User: How can a small protein grip a surface that mixes glutamates with exposed nonpolar side chains? The target is an LprI family lysozyme inhibitor from Desulfovibrionaceae.

Target sequence: MRFGKWTLDICLLGSLVLLQSSLTHANPTAREELAPGFNDCISRSSSANEMRQCNAKAIQYWKDRLDKALSRTGARCEQANQPEICKKRLEQSQTAWQDYVDMMAEYVMEVNGGGSEGLVEQGAFRAEAIRAQVRILE

Starting minibinder: MLSREQRRFARAKLRRARGRPPGAIVRAPRFVLAALARLPPRPDEERERLRERARRNERDFTVAEYRAMIELLEAA

Predicted structure:
């Protein structure tokens, strides 16, 4: 048995798995952009309206993903001890979450000067909040 | 490079941070991060760290860091 050959291969495979995790999953130092194409969109923007359009695309992207996450999470309730209670609590949590996001969005707008600047920052916040909720429900 | 309206918003945010405590956190607008991320690597280590944090889409910077980011974009 050639221990050196297989030992090196095992170590290389172990290192490759760790490196692949660093390149694909553990690339934690390279946070994703707000949504696919957002950084390119926002870099081309020259007006508040154009920046808000970039935010609207990001919001829609994450709304679509939230709908899918809620469907999957709701489907998992069919396997719960009390499926209807499970679905009710998911529904109630989403209502509370939406109320929280709406209130925070108003704060974000005001703390950023209100007006068009505040609306730009508010849209980015909404996309971030939806993304975070998707991550929680996955 | 920031557009004229982006520059106006970035400067307004910096002005609103005046007089806040030394450790105060500014949530950098995403258009600032995107602009900084497009700059070539910086020779100065401190400024390169800011560029790399922007490339990672980090949002929270001290007032001093945010000011340095705006100055860097204005010099470019």
């Amino acid at each position: 048995m050639r221990f050196g050959k297989w030992t090196l291969d095992i170590c290389l495979l172990g290192s490759l798995v760790l490196l692949q995790s660093s390149l694909t999953h553990a690339n934690p130092t390279a946070r994703e952009e707000l949504a696919p194409g957002f950084n390119d969109c926002i870099s081309r923007s020259s007006s508040a309206n154009e920046m808000r359009q970039c935010n609207a695309k990001a919001i829609q992207y994450w709304k679509d993903r939230l709908d899918k996450a809620l469907s999957r999470t709701g489907a998992r309730c069919e396997q719960a001890n009390q499926p209807e209670i499970c679905k009710k609590r998911l529904e109630q949590s989403q209502t509370a979450w939406q109320d929280y996001v709406d209130m925070m969005a108003e704060y974000v707008m005001e703390v950023n000067g209100g007006g068009s600047e505040g609306l730009v920052e508010q849209g980015a916040f909404r996309a971030e909040a939806i993304r975070a909720q998707v991550r929680i429900l996955e | 490079m920031l557009s004229r309206e982006q520059r106006r918003f970035a400067r307004a945010k910096l002005r609103r941070a005046r007089g806040r405590p030394p450790g105060a956190i500014v949530r950098a607008p995403r258009f600032v991060l995107a602009a900084l991320a497009r700059l070539p690597p910086r020779p100065d280590e401190e400024r390169e760290r800011l560029r790399e944090r922007a490339r990672r889409n980090e949002r929270d910077f001290t007032v001093a860091e945010y000011r340095a980011m705006i100055e860097l974009l204005e010099a470019a």

Reply: It must cover the greasy patches without stranding charges away from water or a partner. All structures and outcomes here are computed, and none is measured.

User: What does A12K/R38E/E58D do to the binder?

Reply: R38 rests against target S43, while A12 and E58 graze target E117 and R31. Predicted affinity falls sharply. No reliable pose emerges, so the cause is unclear.

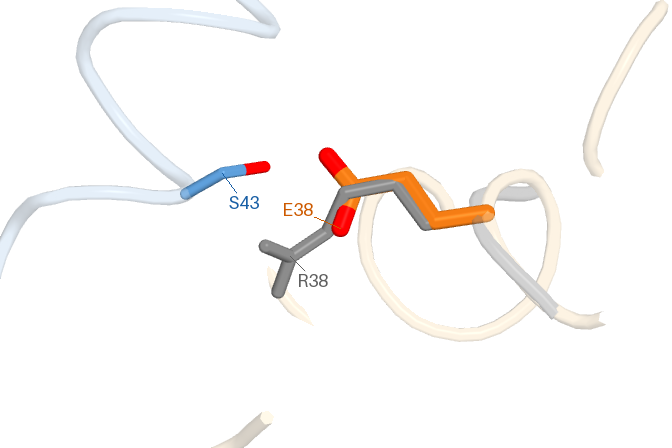
R38E overlaid on the parent pose by target S43, with the old side chain gray, the new orange and the target blue. Throughout, dashed lines are the polar contacts of just the one model drawn; some don't hold up in repeat predictions, and the text doesn't count them.

User: And N57G/R59S/V63L?

Reply: N57 hydrogen-bonds to target R31's backbone, R59 pairs with target E128, and V63 makes no lasting contact. The variant is computed to be favorable and becomes the parent sequence. Both polar links disappear and L63 stays off the target, so the contacts hardly explain the gain.

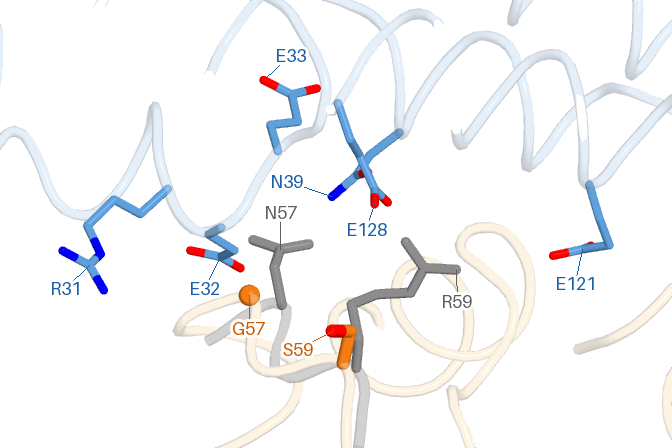
N57G/R59S with target R31, E32 and E128.

User: What about R16Q/R30Y/A37L/R56M?

Reply: R16 and R30 form salt bridges with target E117 and E128, respectively; A37 and R56 are peripheral. This is predicted to be strongly deleterious. The placement is uncertain, but removing three arginines may suit an acidic site poorly.

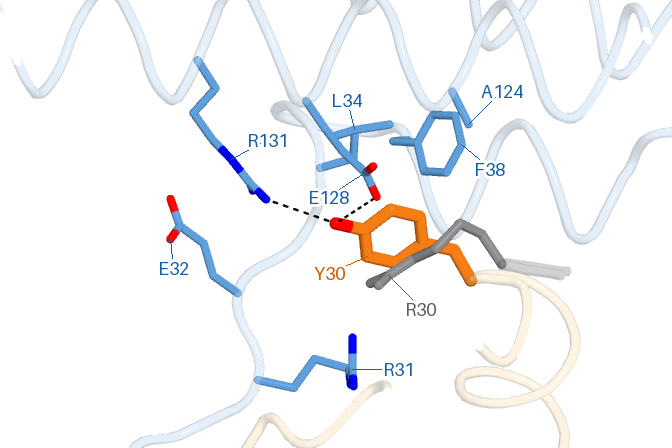
R30Y with target L34, F38 and E128.

User: How does S3G/P29L/R55G fare?

Reply: S3 contacts target S46, P29 meets target E121, and R55 brushes target E32. The variant is far less likely to bind, by the model. It has no dependable pose; adding glycines and losing a proline might loosen the backbone.

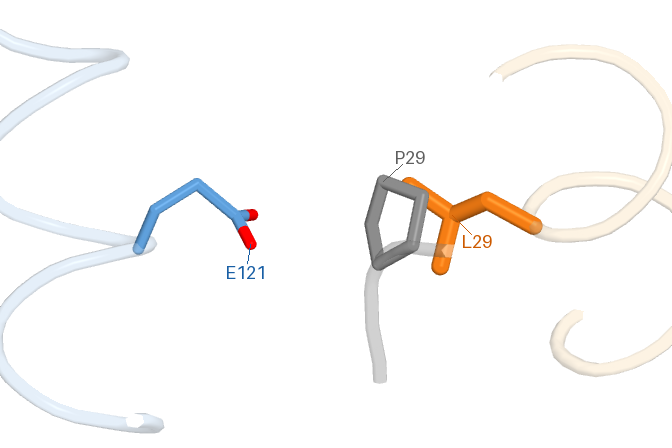
P29L overlaid on the parent pose by target E121.

User: Next, R16Y/R55K/R56Y?

Reply: R16 engages target N112 and E117, while R55 and R56 skim target E32. Predicted affinity falls steeply. The model cannot place the binder confidently, perhaps because tyrosine cannot replace R16's salt bridge.

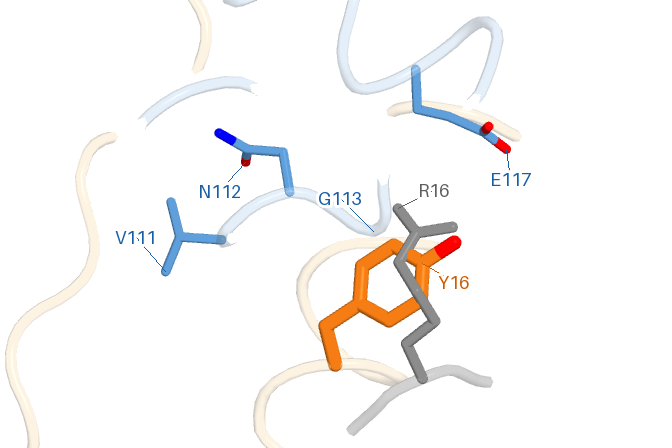
R16Y with target N112 and E117.

User: What of R30Y/L63V?

Reply: Besides pairing with target E128, R30 lies against target L34, F38 and A124, near positively charged R131. L63 is off the interface. The pair is computed to be highly unfavorable. Y30 still meets target L34 and F38 and hydrogen-bonds to E128. The lost salt bridge or an indirect effect of V63 could be responsible.

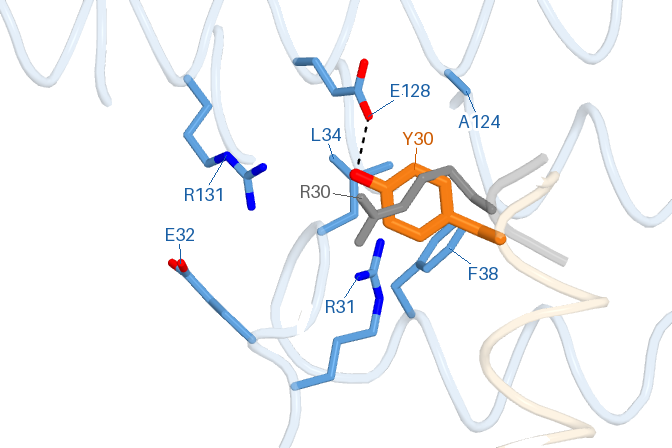
R30Y with target F38, E128 and R131.

User: And F9M/A37S/R55I?

Reply: F9 covers target A48, M51, S116 and E117; the other two make glancing contacts. The variant is predicted to be deleterious. M9 trades target A48 and S116 for V120. Despite new backbone hydrogen bonds at binder positions 37 and 55, a flexible chain may fill this patch less well than a ring.

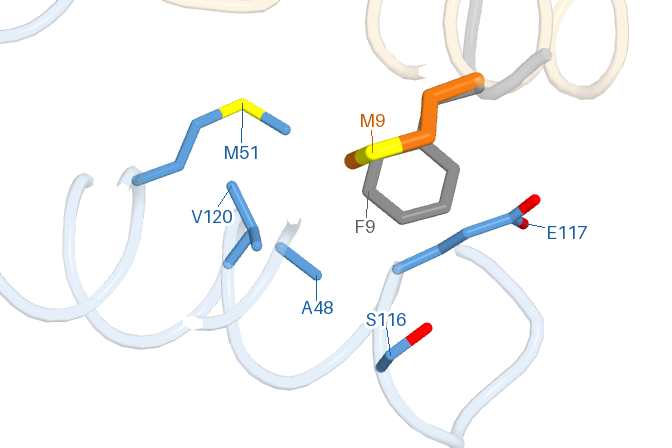
F9M with target A48, M51 and V120.

User: What happens with R30Y/A34I/G57N/S59R?

Reply: R30 pairs with target E128, A34 touches target N39, and G57 and S59 offer little contact. Predicted affinity rises, making this the parent sequence. The pose shifts: Y30 covers target L34, F38 and A124, I34 reaches target F38 and I42, and N57 bonds to target E32's backbone. R59 bridges target E121 and E128, possibly supplying the charge that tyrosine lacks, though no mutation is isolated.

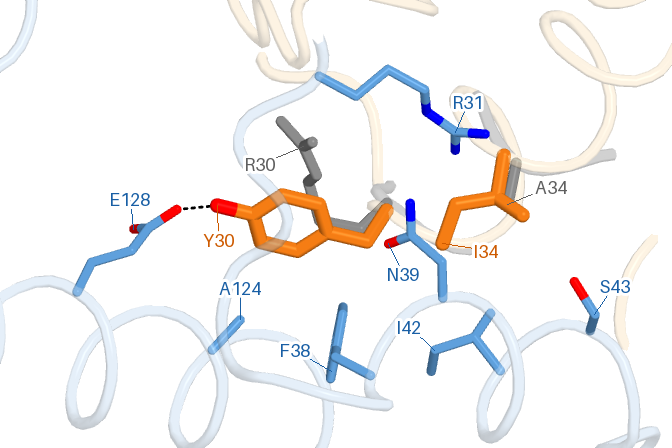
R30Y/A34I with target F38, I42 and E128.

User: How about F9H/K13S/Y30V/R55L?

Reply: F9 contacts target M51, K13 hydrogen-bonds to target N112, Y30 lies on target F38, and R55 is marginal. By the model, this variant is less likely to bind. H9 bonds to target E121 but leaves M51, while S13 and V30 scarcely reach their partners, suggesting that smaller side chains leave gaps.

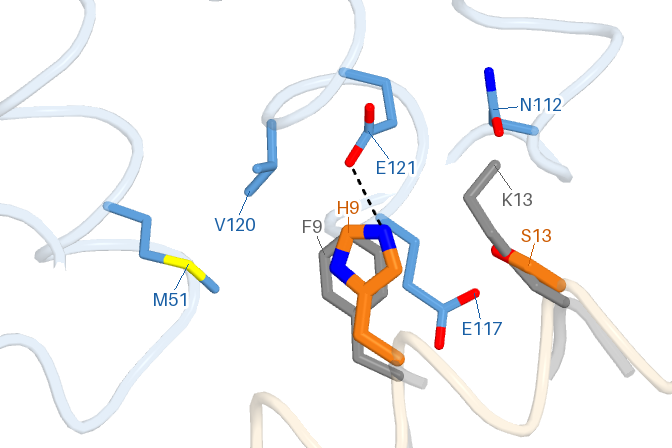
F9H/K13S with target M51, N112 and E121.

User: And R16Q/R59N?

Reply: R16 pairs with target E117, and R59 with target E121 and E128. The change is computed to be very unfavorable. Q16 keeps a hydrogen bond to target N112 and N59 finds target R31, but those salt bridges vanish. Neutral amides probably cannot substitute for charge here.

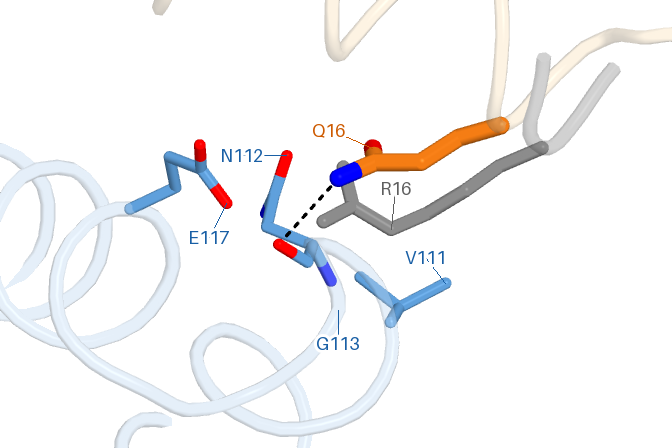
R16Q with target N112 and E117.

User: What does S3A/E5K/I34V do?

Reply: S3 and E5 hydrogen-bond to the target backbone at S46 and A48, and I34 contacts target F38, N39 and I42. Predicted affinity falls. Both hydrogen bonds go, which may be the cost, and V34 no longer reaches target F38.

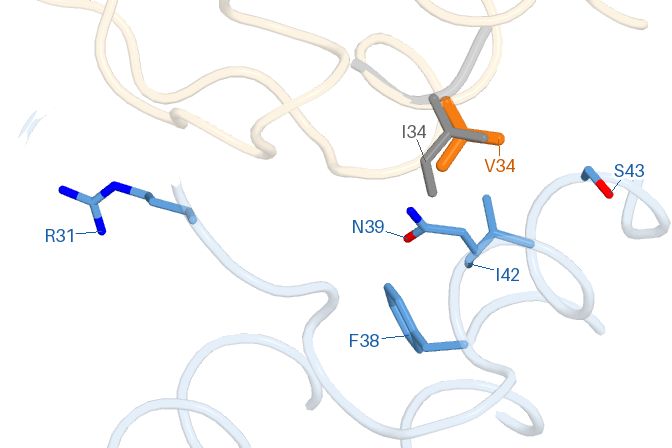
I34V with target F38, I42 and S43.

User: And E5T/I34A?

Reply: E5 bonds to target A48's backbone, and I34 leans on target F38 and I42. The pair is predicted to be beneficial and is carried forward. Both new residues make only light contact, while binder F9 regains target A48 and S116. Smaller side chains may let the ring settle; evidently neither E5's bond nor I34's bulk is essential.

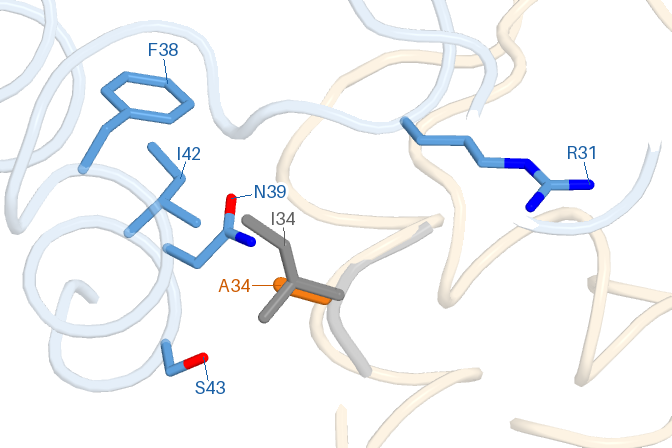
I34A with target F38, N39 and I42.

User: What about P22G/R38G/N57P?

Reply: P22 is away from the interface, R38 meets target S43, and N57 bonds to target R31's backbone. Predicted affinity drops heavily. The pose shifts and both interactions are lost. Glycine may also destabilize the binder's second helix.

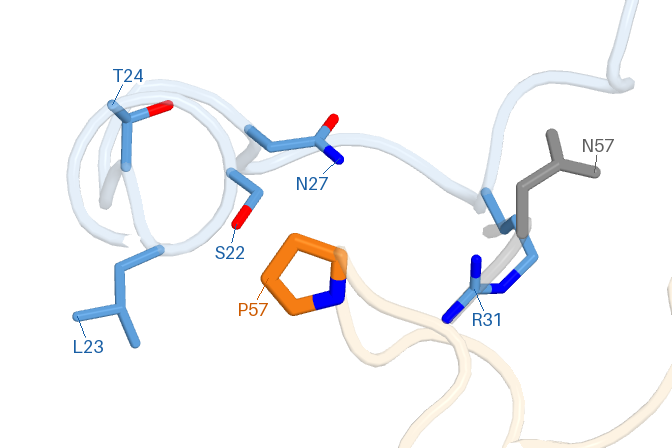
N57P near target N27 and R31, with the old binder overlaid on the new pose.

User: How does Y30F/R38Y/R56N/R59K do?

Reply: Y30 and R59 both engage target E128, R38 touches target S43, and R56 touches target R31. The model makes binding much less likely. No trustworthy pose results, so the missing tyrosine hydroxyl is just one possible cause.

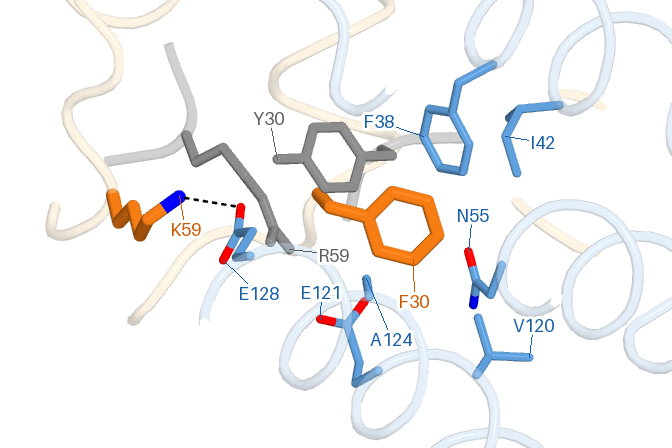
Y30F/R59K with target F38, E121 and E128.

User: And Q6E/Y30P/A34R/R38G?

Reply: Q6 hydrogen-bonds to target S45, Y30 covers target F38, and A34 and R38 lie by target S43. This is computed to be strongly unfavorable. The binder has no well-defined placement. Glutamate cannot donate hydrogen bonds as glutamine does, and proline and glycine could disturb the helix.

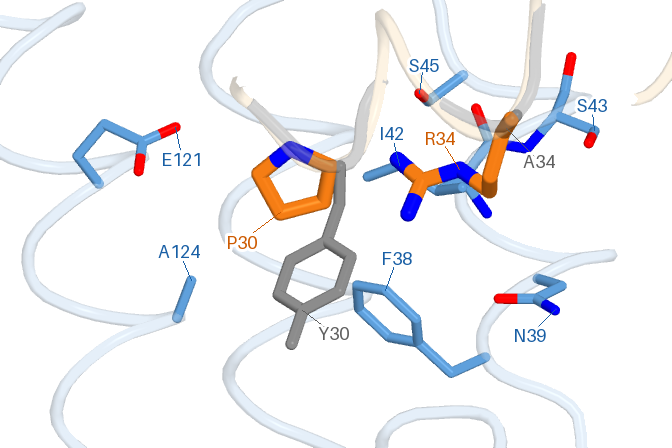
Y30P/A34R overlaid on the parent pose by target F38, I42 and S43.

User: What of T5A/F9K?

Reply: T5 brushes target A48 and M51, and F9 rests on both. The pair is predicted to be severely deleterious. The binder adopts a different pose, with A5 out of contact and K9 pairing with target E117. That salt bridge apparently cannot replace nonpolar coverage.

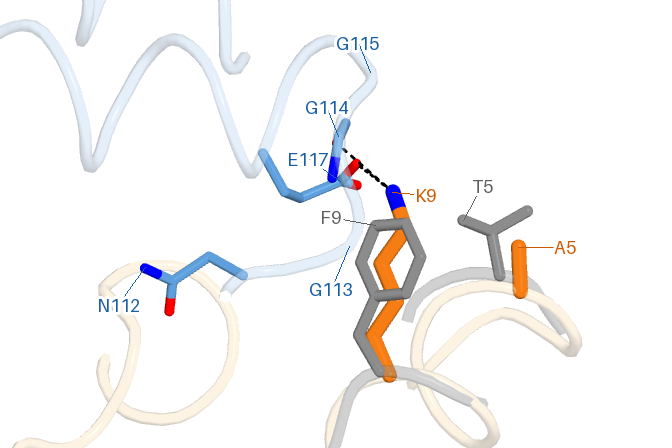
F9K/T5A near target G114 and E117, with the old binder overlaid on the new pose.

User: And Y30M/R59I?

Reply: Y30 hydrogen-bonds to target E128, and R59 pairs with target E121 and E128. Predicted affinity falls a long way. M30 retains the nonpolar contacts, but neither new residue can satisfy those carboxylates, the likely penalty.

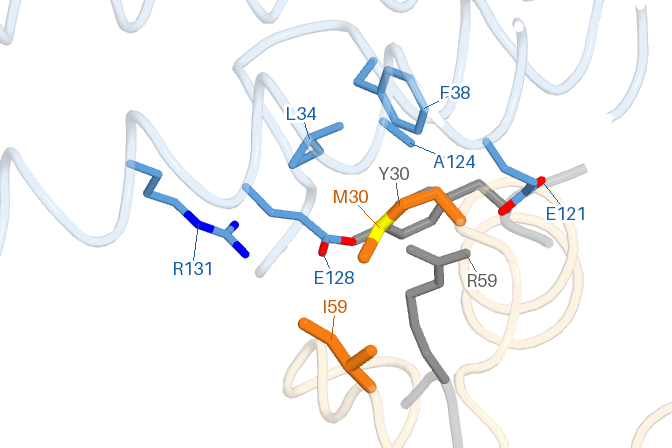
Y30M/R59I with target F38, E121 and E128.

User: Which design is best overall?

Reply: The E5T/I34A variant, which has a confidently modelled interface and is far more likely to bind than the start, by the model. After reversions, its net mutations are E5T/R30Y/V63L.

Final sequence: MLSRTQRRFARAKLRRARGRPPGAIVRAPYFVLAALARLPPRPDEERERLRERARRNERDFTLAEYRAMIELLEAA

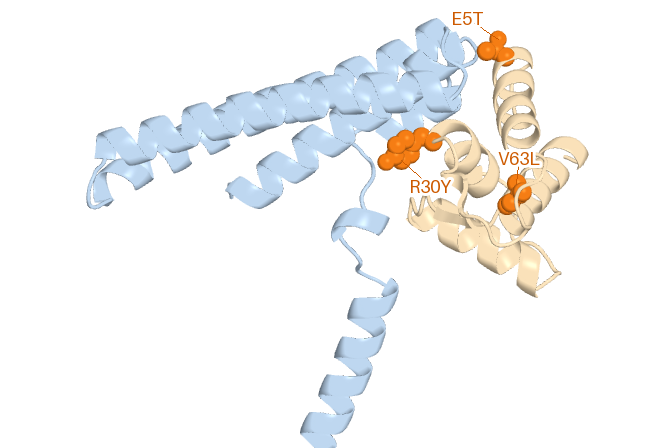
The final complex, with the target pale blue, the binder pale orange and changed side chains as orange spheres.

User: So what does this target want from a binder?

Reply: The predictions favor two aromatic anchors: F9 on target A48 and M51, and Y30 on target L34, F38 and A124, with its hydroxyl bonded to E128. They favor positive charges alongside: R16 for target E117, R27 for target E128, and R59 for target E121 and E128. Tyrosine at position 30 accompanies a gain only with R59 present, and R59 is dispensable in a variant that keeps R30, so these positions may share the job of balancing E128.

Binder S3, Q6, K13 and N57 supply hydrogen bonds around the edge, and small residues suffice at positions 5 and 34. The predictions disfavor replacing F9, removing the charge at position 16, leaving target E128 short of polar partners, and putting glycine or proline in the second helix. Because these mutations all come in combinations, each preference is an inference.